The binder covers a mostly helical patch on a GntR family transcriptional regulator from Verrucomicrobiota. Exposed leucine, proline and valine side chains lie beside lysine, glutamine, glutamate and arginine, with loops and a little strand completing the site.

Target sequence: MLLHLNPQSGLPLYRQMLRQIQERIAGGQLKAGEQLPSVRELSASLGVNPLTVAKVYQLLERDGTVETRRGQGTFVAAGKKPLAPAAQGRLLQPAVDQVVGEALHLGLPLSELQRLIEKTYADKSR

Starting nanobody (VHH): EVQLVESGGGLVQPGGSLRLSCAASGGTSSINVMGWFRQAPGKEREFVAAILMDGGNAAYADSVKGRFTISADNSKNTAYLQMNSLKPEDTAVYYCAKDRDNNPLDWGQGTLVTVSS

In silico complex, binder last:
């Protein structure tokens, strides 16, 4: 499971992990009933201490996003559905605000920002 | 500033049981994750178990599943590790750890568990 963590963002790592796991479920990349990595596996993959991973999984379980099956591990809870595109857009709005704000400070024209977004999306979609 | 004090270590025969305790003090009232790690001579410290102190589920390393049980008494800021069916391979210094939102783990000083005939 690929998560993009920034220790320098000022946001705690566990909050970044919660948001990104919820986003992958909302986007359909993690499906209902899908097994998540073990605490050890995710800790090693991300370079995050095991207690932080355990916290994330336990908080997700408390809110019904995942469920633990004894002897088998942690799974995306049944009945989770992808969000509609409008709701996905609202989740992205803060990142869009930040990118647009920086583009305005640099004097980057909207057309160039749009071209960068299209190229980046195409590159990461391959 | 958080202080963690482990207790309950000792010498036990194979197949025996021990119960470790870790009392946290000096921290804020917010509840976080507490857990146990262990370090055998010549090996790196490894994760054993973790629990969310306010009634969360537990997580375990594969090597201890079914034999160890972690529990919490939130009113005493204390986590417990019940270790059953102990094997010589469980011999290690056991360290309590506490996670907090933005910081590295807080660590205890460790308690020695020796499993030997």
């Amino acid at each position: 499971m690929l998560l993009h963590l920034n220790p320098q963002s000022g946001l705690p790592l566990y909050r970044q992990m919660l948001r990104q796991i919820q986003e992958r479920i909302a986007g359909g990349q993690l499906k209902a009933g899908e097994q998540l990595p073990s605490v050890r596996e995710l800790s090693a993959s991300l370079g995050v201490n095991p207690l932080t991973v355990a916290k994330v999984y336990q908080l997700l379980e408390r809110d019904g996003t995942v469920e633990t099956r004894r002897g088998q591990g942690t799974f995306v809870a049944a009945g989770k559905k992808p969000l509609a595109p409008a709701a996905q857009g609202r989740l992205l709005q803060p990142a869009v605000d930040q990118v647009v704000g920086e583009a305005l400070h640099l004097g980057l024209p909207l057309s160039e920002l749009q071209r960068l977004i299209e190229k980046t999306y195409a590159d990461k979609s391959r | 500033e958080v202080q963690l004090v482990e207790s309950g270590g000792g010498l036990v025969q194979p197949g025996g049981s021990l119960r470790l305790s870790c009392a946290a003090s000096g921290g804020t009232s917010s509840i976080n994750v507490m857990g146990w790690f262990r370090q055998a001579p010549g090996k790196e410290r490894e994760f054993v178990a973790a629990i969310l102190m306010d009634g969360g589920n537990a997580a375990y390393a594969d090597s201890v599943k079914g034999r160890f049980t972690i529990s919490a008494d939130n009113s005493k800021n204390t986590a417990y590790l019940q270790m059953n069916s102990l094997k010589p391979e469980d011999t290690a210094v056991y360290y309590c750890a506490k996670d907090r939102d933005n910081n590295p783990l807080d660590w205890g000083q460790g308690t020695l568990v020796t499993v030997s005939s």

The structures and effects described here all come from computational prediction, with nothing measured. Numbering runs sequentially along each chain and follows no antibody scheme.

At the start, the binder's framework residues Phe37 and Phe47 cover target Val39, Pro50 and Leu51 between them. CDR2 meets target Gln58, Glu61 and Arg62, while CDR1 and CDR3 converge on target Leu51 and Lys55. Each round mutates the incumbent, meaning the best binder design so far.

## Round 1: G35R

Binder Gly35, in CDR1, only grazes target Leu51. With arginine there, the design is expected to be a much weaker binder, and the starting sequence stays. No reliable binding pose emerges, probably because a long, charged side chain fits poorly so close to that leucine.

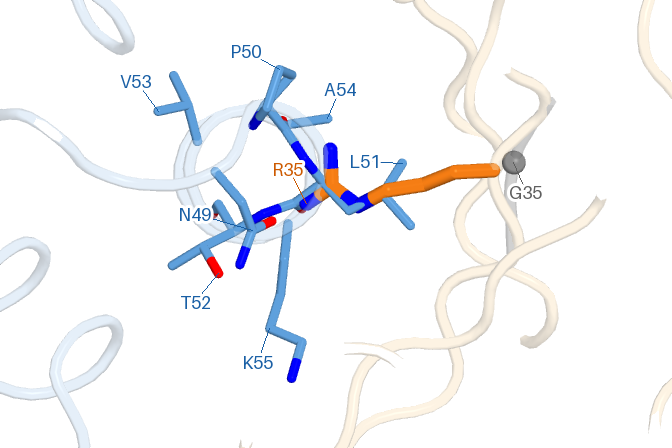
G35R laid onto the earlier design's pose, with the old residue gray, the new side chain orange and target Asn49 through Lys55 blue. Dashes in these pictures mark polar contacts in a single prediction; the discussion ignores those that don't recur across predictions.

## Round 2: I51T and R100S

Binder Ile51 in CDR2 brushes target Gln58, while Arg100 in CDR3 has no lasting target contact. The pair is expected to give a stronger binder and becomes the incumbent.

Neither new side chain adds a contact. Elsewhere, binder Ala50 gains a backbone hydrogen bond to target Gln58, and binder Leu52 and Asn57 settle against target Leu59 and Glu61, respectively. Binder Asp99 loses its packing with target Leu51. A subtle repositioning of CDR2 may be responsible, though this round cannot separate the mutations.

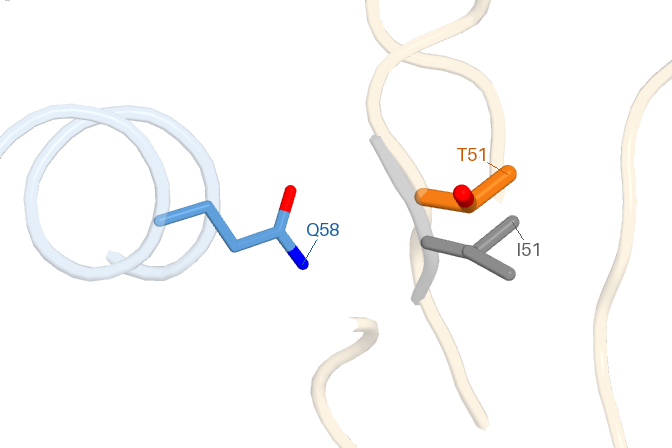
I51T beside target Gln58.

## Round 3: L52N

Binder Leu52 rests against target Gln58 and Leu59 and makes a backbone hydrogen bond to that glutamine. A much weaker binder is expected with asparagine, and the complex cannot be modelled with confidence. An amide is likely a poor substitute for leucine's nonpolar surface here.

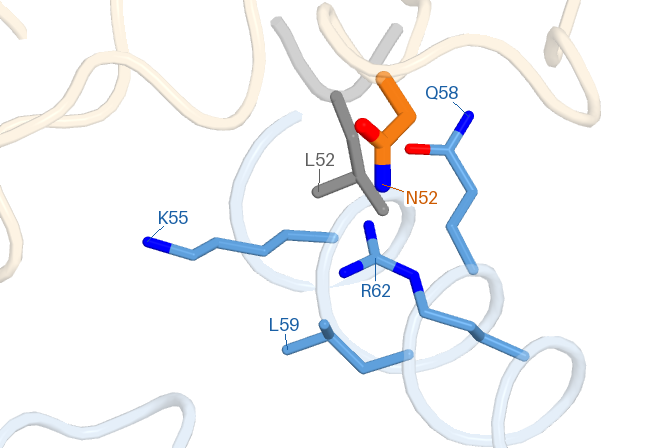
L52N with target Lys55, Gln58, Leu59 and Arg62.

## Round 4: I31D and D101F

In CDR1, binder Ile31 lies against target Tyr14, Lys55 and Leu59, with a backbone hydrogen bond to Lys55. In CDR3, Asp101 forms a salt bridge with the same lysine. This variant is expected to be a weaker binder.

Asp31 keeps only the backbone bond, and Phe101 trades the salt bridge for contact with target Pro12. Lost packing, lost charge pairing or both could explain the drop.

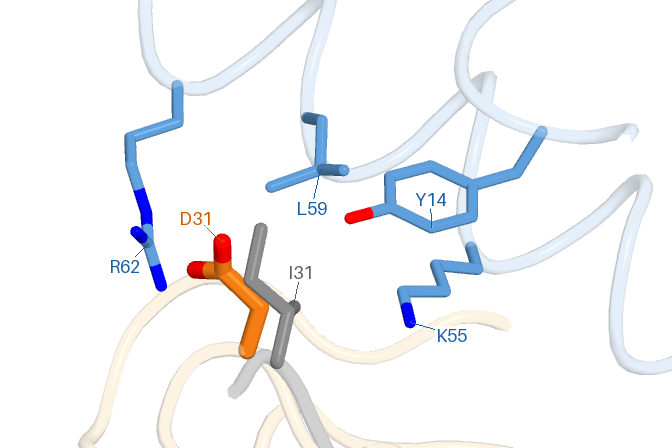
I31D among target Tyr14, Lys55, Leu59 and Arg62.

## Round 5: L52M and N103Y

Binder Leu52 contacts target Gln58 and Leu59, whereas CDR3's Asn103 just reaches target Asn49. Together the mutations are expected to make a far weaker binder, with no dependable pose. Flexible methionine may fit less well than leucine, but the tyrosine could also contribute.

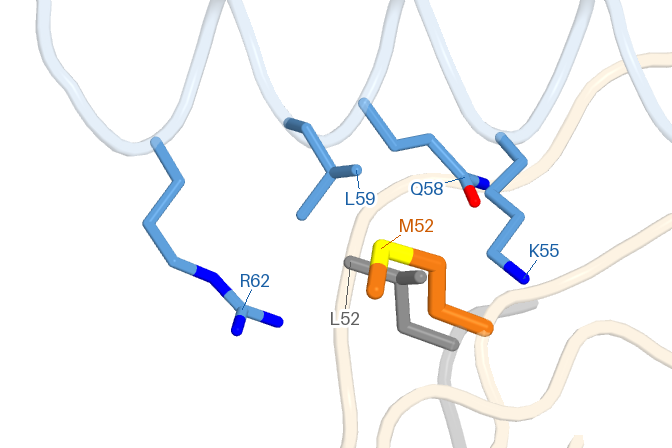
L52M near target Gln58 and Leu59.

## Round 6: D54L and D99S

Binder Asp54 in CDR2 pairs with target Arg62. Asp99 in CDR3 pairs with target Lys55 and hydrogen bonds to target Thr52. Replacing both is expected to leave a much weaker binder, whose placement is uncertain. Removing acids that face basic residues is a plausible cause, although their separate costs are unknown.

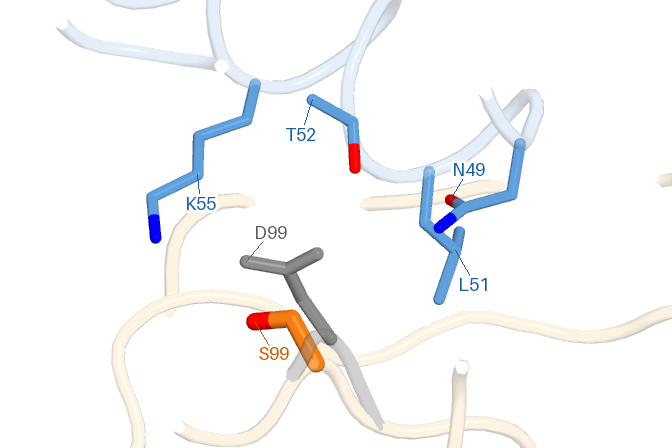
D99S laid onto the earlier pose, near target Thr52 and Lys55.

## Round 7: K98S

Binder Lys98, at the base of CDR3, has only marginal contact with target Leu51. The serine variant is expected to be a far weaker binder and finds no convincing pose. The contacts do not explain this; perhaps the lysine supports the loop's shape.

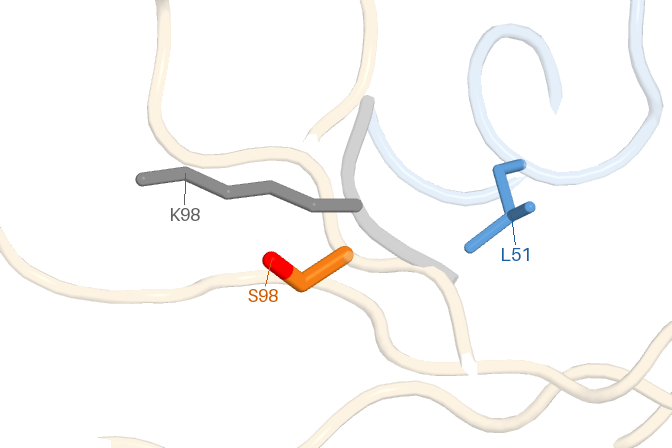
K98S beside target Leu51.

## Round 8: N103I

Binder Asn103 lightly touches target Asn49. Isoleucine is expected to make the design a weaker binder. It holds no steady target contact, so a small polar residue may suit this edge better, though the contact evidence is thin.

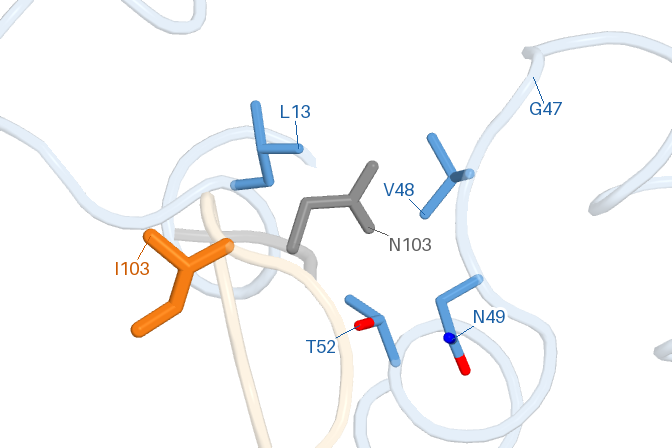
N103I with target Leu13, Asn49 and Thr52.

## Round 9: L52V

This mutation shortens binder Leu52, which spans target Gln58 and Leu59. The expectation is a weaker binder.

Val52 still touches Gln58 but loses Leu59 and the backbone bond. Among other shifts, binder Ala50 loses its bond to Gln58, while binder Ser29 gains one to target Lys55. Valine seems too short to preserve the original seating, and the new contacts apparently do not compensate.

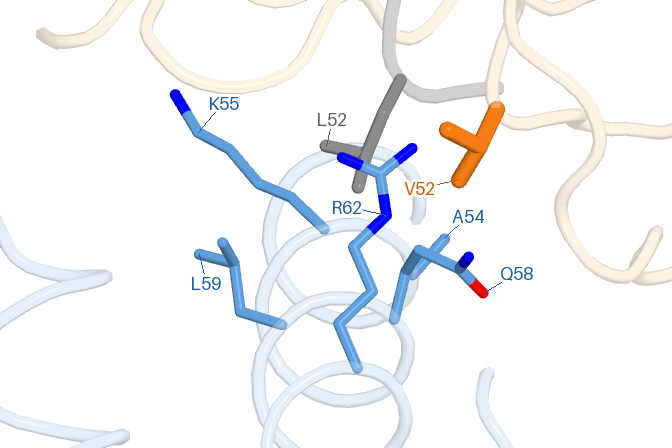
L52V facing target Ala54, Lys55, Gln58, Leu59 and Arg62.

## Round 10: V33G and D99S

Binder Val33 in CDR1 sits against target Leu51 and Lys55, and binder Asp99 engages target Thr52 and Lys55. The double mutant is expected to be a much weaker binder. It has no trustworthy pose, possibly because the lysine loses nonpolar support and a charge partner at once.

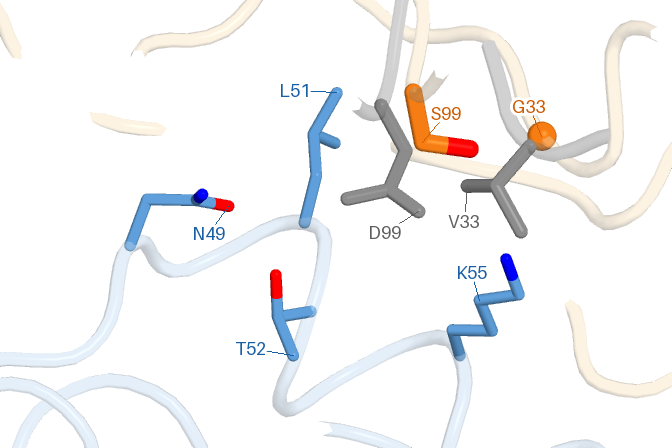
D99S and V33G laid onto the earlier pose, around target Leu51, Thr52 and Lys55.

## Round 11: L52D and N57S

Within CDR2, Leu52 covers target Gln58 and Leu59, while Asn57 touches and hydrogen bonds to target Glu61. Here a far weaker binder is expected, and the pose is unresolved. Aspartate would put charge against a leucine and serine may fall short of the glutamate, so either could hurt.

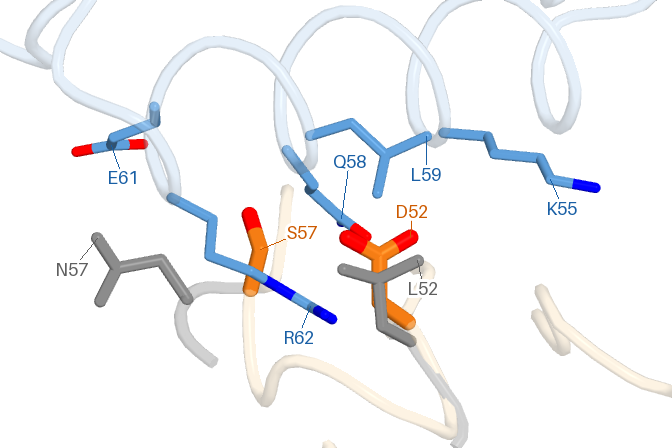
L52D and N57S laid onto the earlier pose, by target Gln58, Leu59 and Glu61.

## Round 12: G35V and A97I

Binder Gly35 and CDR3's Ala97 both skim target Leu51. Enlarging them is expected to produce a much weaker binder. No clear pose results, which suggests that these small residues leave room for Leu51 and that even hydrophobic bulk can crowd it.

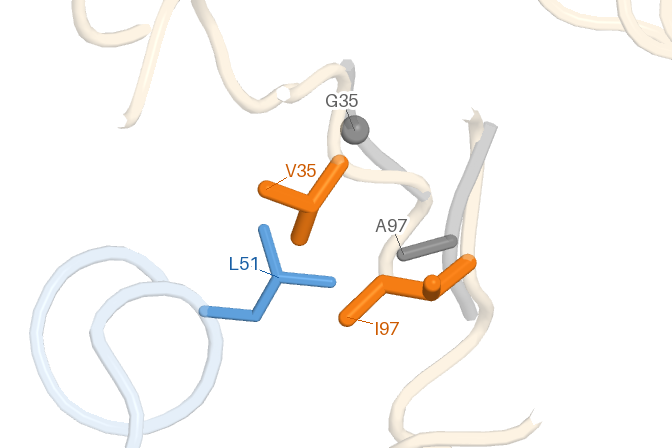
G35V and A97I laid onto the earlier pose, next to target Leu51.

## Round 13: D99W

Binder Asp99, the partner of target Thr52 and Lys55, now changes alone. With tryptophan, the nanobody is expected to be a far weaker binder and cannot be placed reliably. The missing charge, the large ring or both may be responsible.

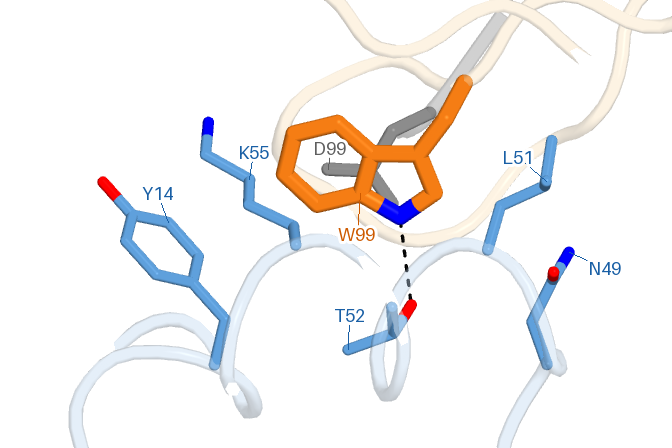
D99W with target Tyr14, Leu51, Thr52 and Lys55.

## Round 14: L105V

Binder Leu105 in CDR3 leans on target Asn49 and Leu51. The valine version is expected to be about as strong a binder as the incumbent, which stays. Val105 keeps those contacts, and binder Asp99 regains packing with Leu51. A shorter hydrophobic side chain appears sufficient.

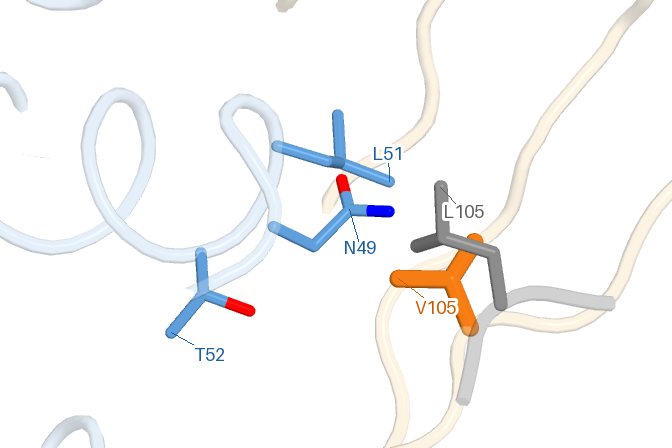
L105V near target Asn49, Leu51 and Thr52.

## Round 15: I31L and D101E

Binder Ile31 contacts target Tyr14, Lys55 and Leu59, and binder Asp101 pairs with Lys55. These swaps are expected to yield a weaker binder.

Leu31 keeps the backbone bond and its other packing but no longer lies against Lys55. Glu101 touches target Pro12 and forms no salt bridge. Both preserve the original chemistry, so the lysine's surroundings seem sensitive to shape and length.

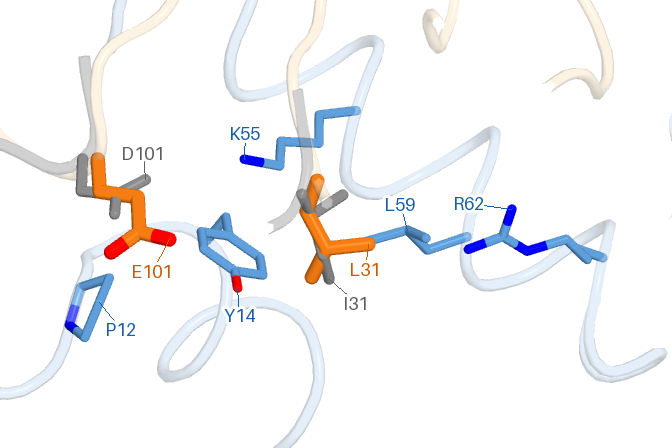
I31L and D101E with target Pro12, Tyr14, Lys55 and Leu59.

## Round 16: S29V and D101I

Binder Ser29 in CDR1 makes glancing contact with target Lys55, the salt bridge partner of binder Asp101. A much weaker binder is expected, and no credible pose forms. Losing the salt bridge is a likely contributor, but Val29 cannot be excluded.

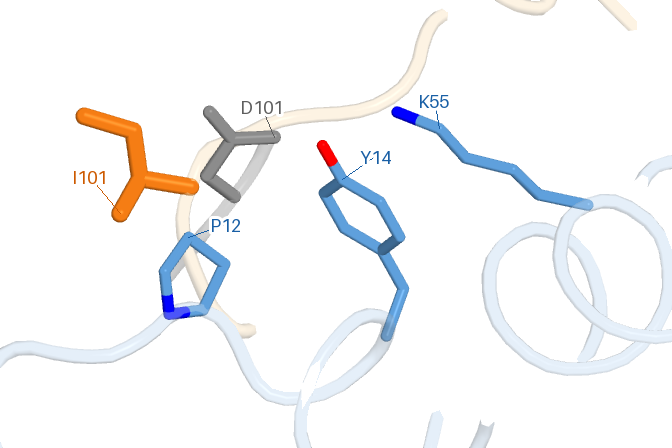
D101I beside target Pro12, Tyr14 and Lys55.

## Round 17: T51I and N103Y

Binder Thr51, which brushes target Gln58, reverts to isoleucine, while binder Asn103, near target Asn49, becomes tyrosine. The result is expected to be a weaker binder.

Ile51 still only brushes Gln58, and Tyr103 reaches target Leu13. Binder Asn57 gives up its hydrogen bond and packing with target Glu61 for contact with Gln58. That fits an indirect role for Thr51 in positioning CDR2, without isolating it.

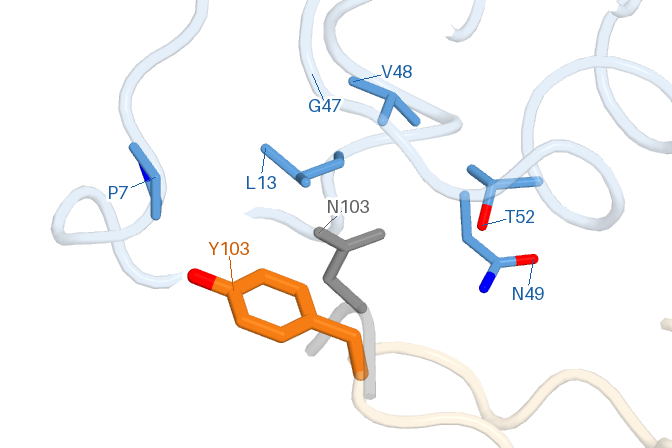
N103Y with target Pro7, Leu13 and Asn49.

## Round 18: A58G

Binder Ala58 in CDR2 makes only faint contact with target Gln58. With glycine, the design is expected to be a much stronger binder and becomes the incumbent.

Binder Gly58 forms a backbone hydrogen bond to target Gln58, and binder Asp99 again nestles against target Leu51. Removing the methyl group probably gives the backbone the room or flexibility to meet the glutamine.

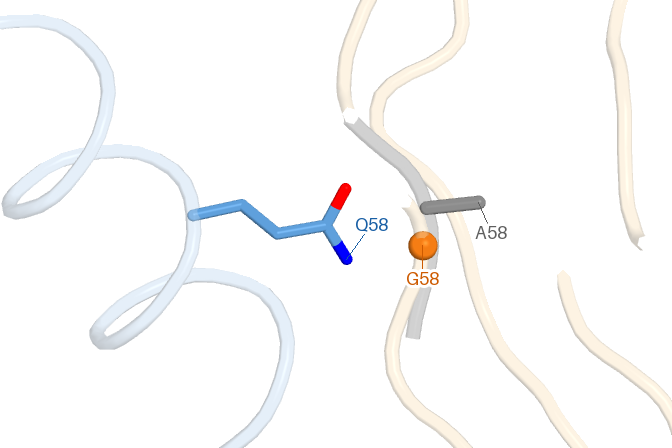
A58G beside target Gln58.

## The resulting design

The best design carries I51T, A58G and R100S. It is expected to be a much stronger binder than the starting nanobody, although confidence in its predicted interface is only moderate.

Final sequence: EVQLVESGGGLVQPGGSLRLSCAASGGTSSINVMGWFRQAPGKEREFVAATLMDGGNGAYADSVKGRFTISADNSKNTAYLQMNSLKPEDTAVYYCAKDSDNNPLDWGQGTLVTVSS

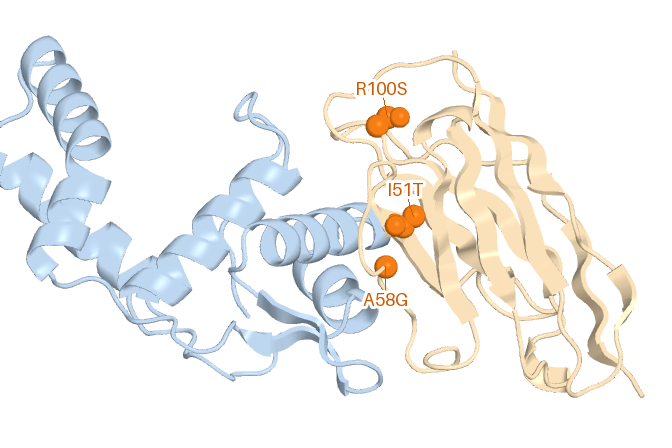
The whole final complex, with the target pale blue, the binder pale orange and side chains that differ from the start as orange spheres.

Around target Gln58, the predictions favor a close approach by the CDR2 backbone, with hydrogen bonds from binder Ala50, Leu52 and Gly58. Glycine at 58 is the only gain traced to a single mutation, since Thr51 and Ser100 arrive together. Leucine is preferred at binder position 52, probably because it reaches target Leu59. Nearby, binder Asp54 and Asn57 supply an acid for target Arg62 and an amide for target Glu61, though neither is changed alone.

Around target Lys55, they favor short acids at binder positions 99 and 101, backed by nonpolar Ile31 and Val33. Much of that evidence comes from paired mutations, but every variant disturbing this group is predicted to bind more weakly.

Over target Val39, Pro50 and Leu51, the modelled cover is hydrophobic: binder Phe37 and Phe47, which are never varied, plus leucine or valine at 105. The predictions favor keeping binder positions 35 and 97 small and retaining Lys98 and Asn103, despite their sparse contacts. They argue against crowding target Leu51, making binder position 52 polar, or removing the acids that face target Lys55.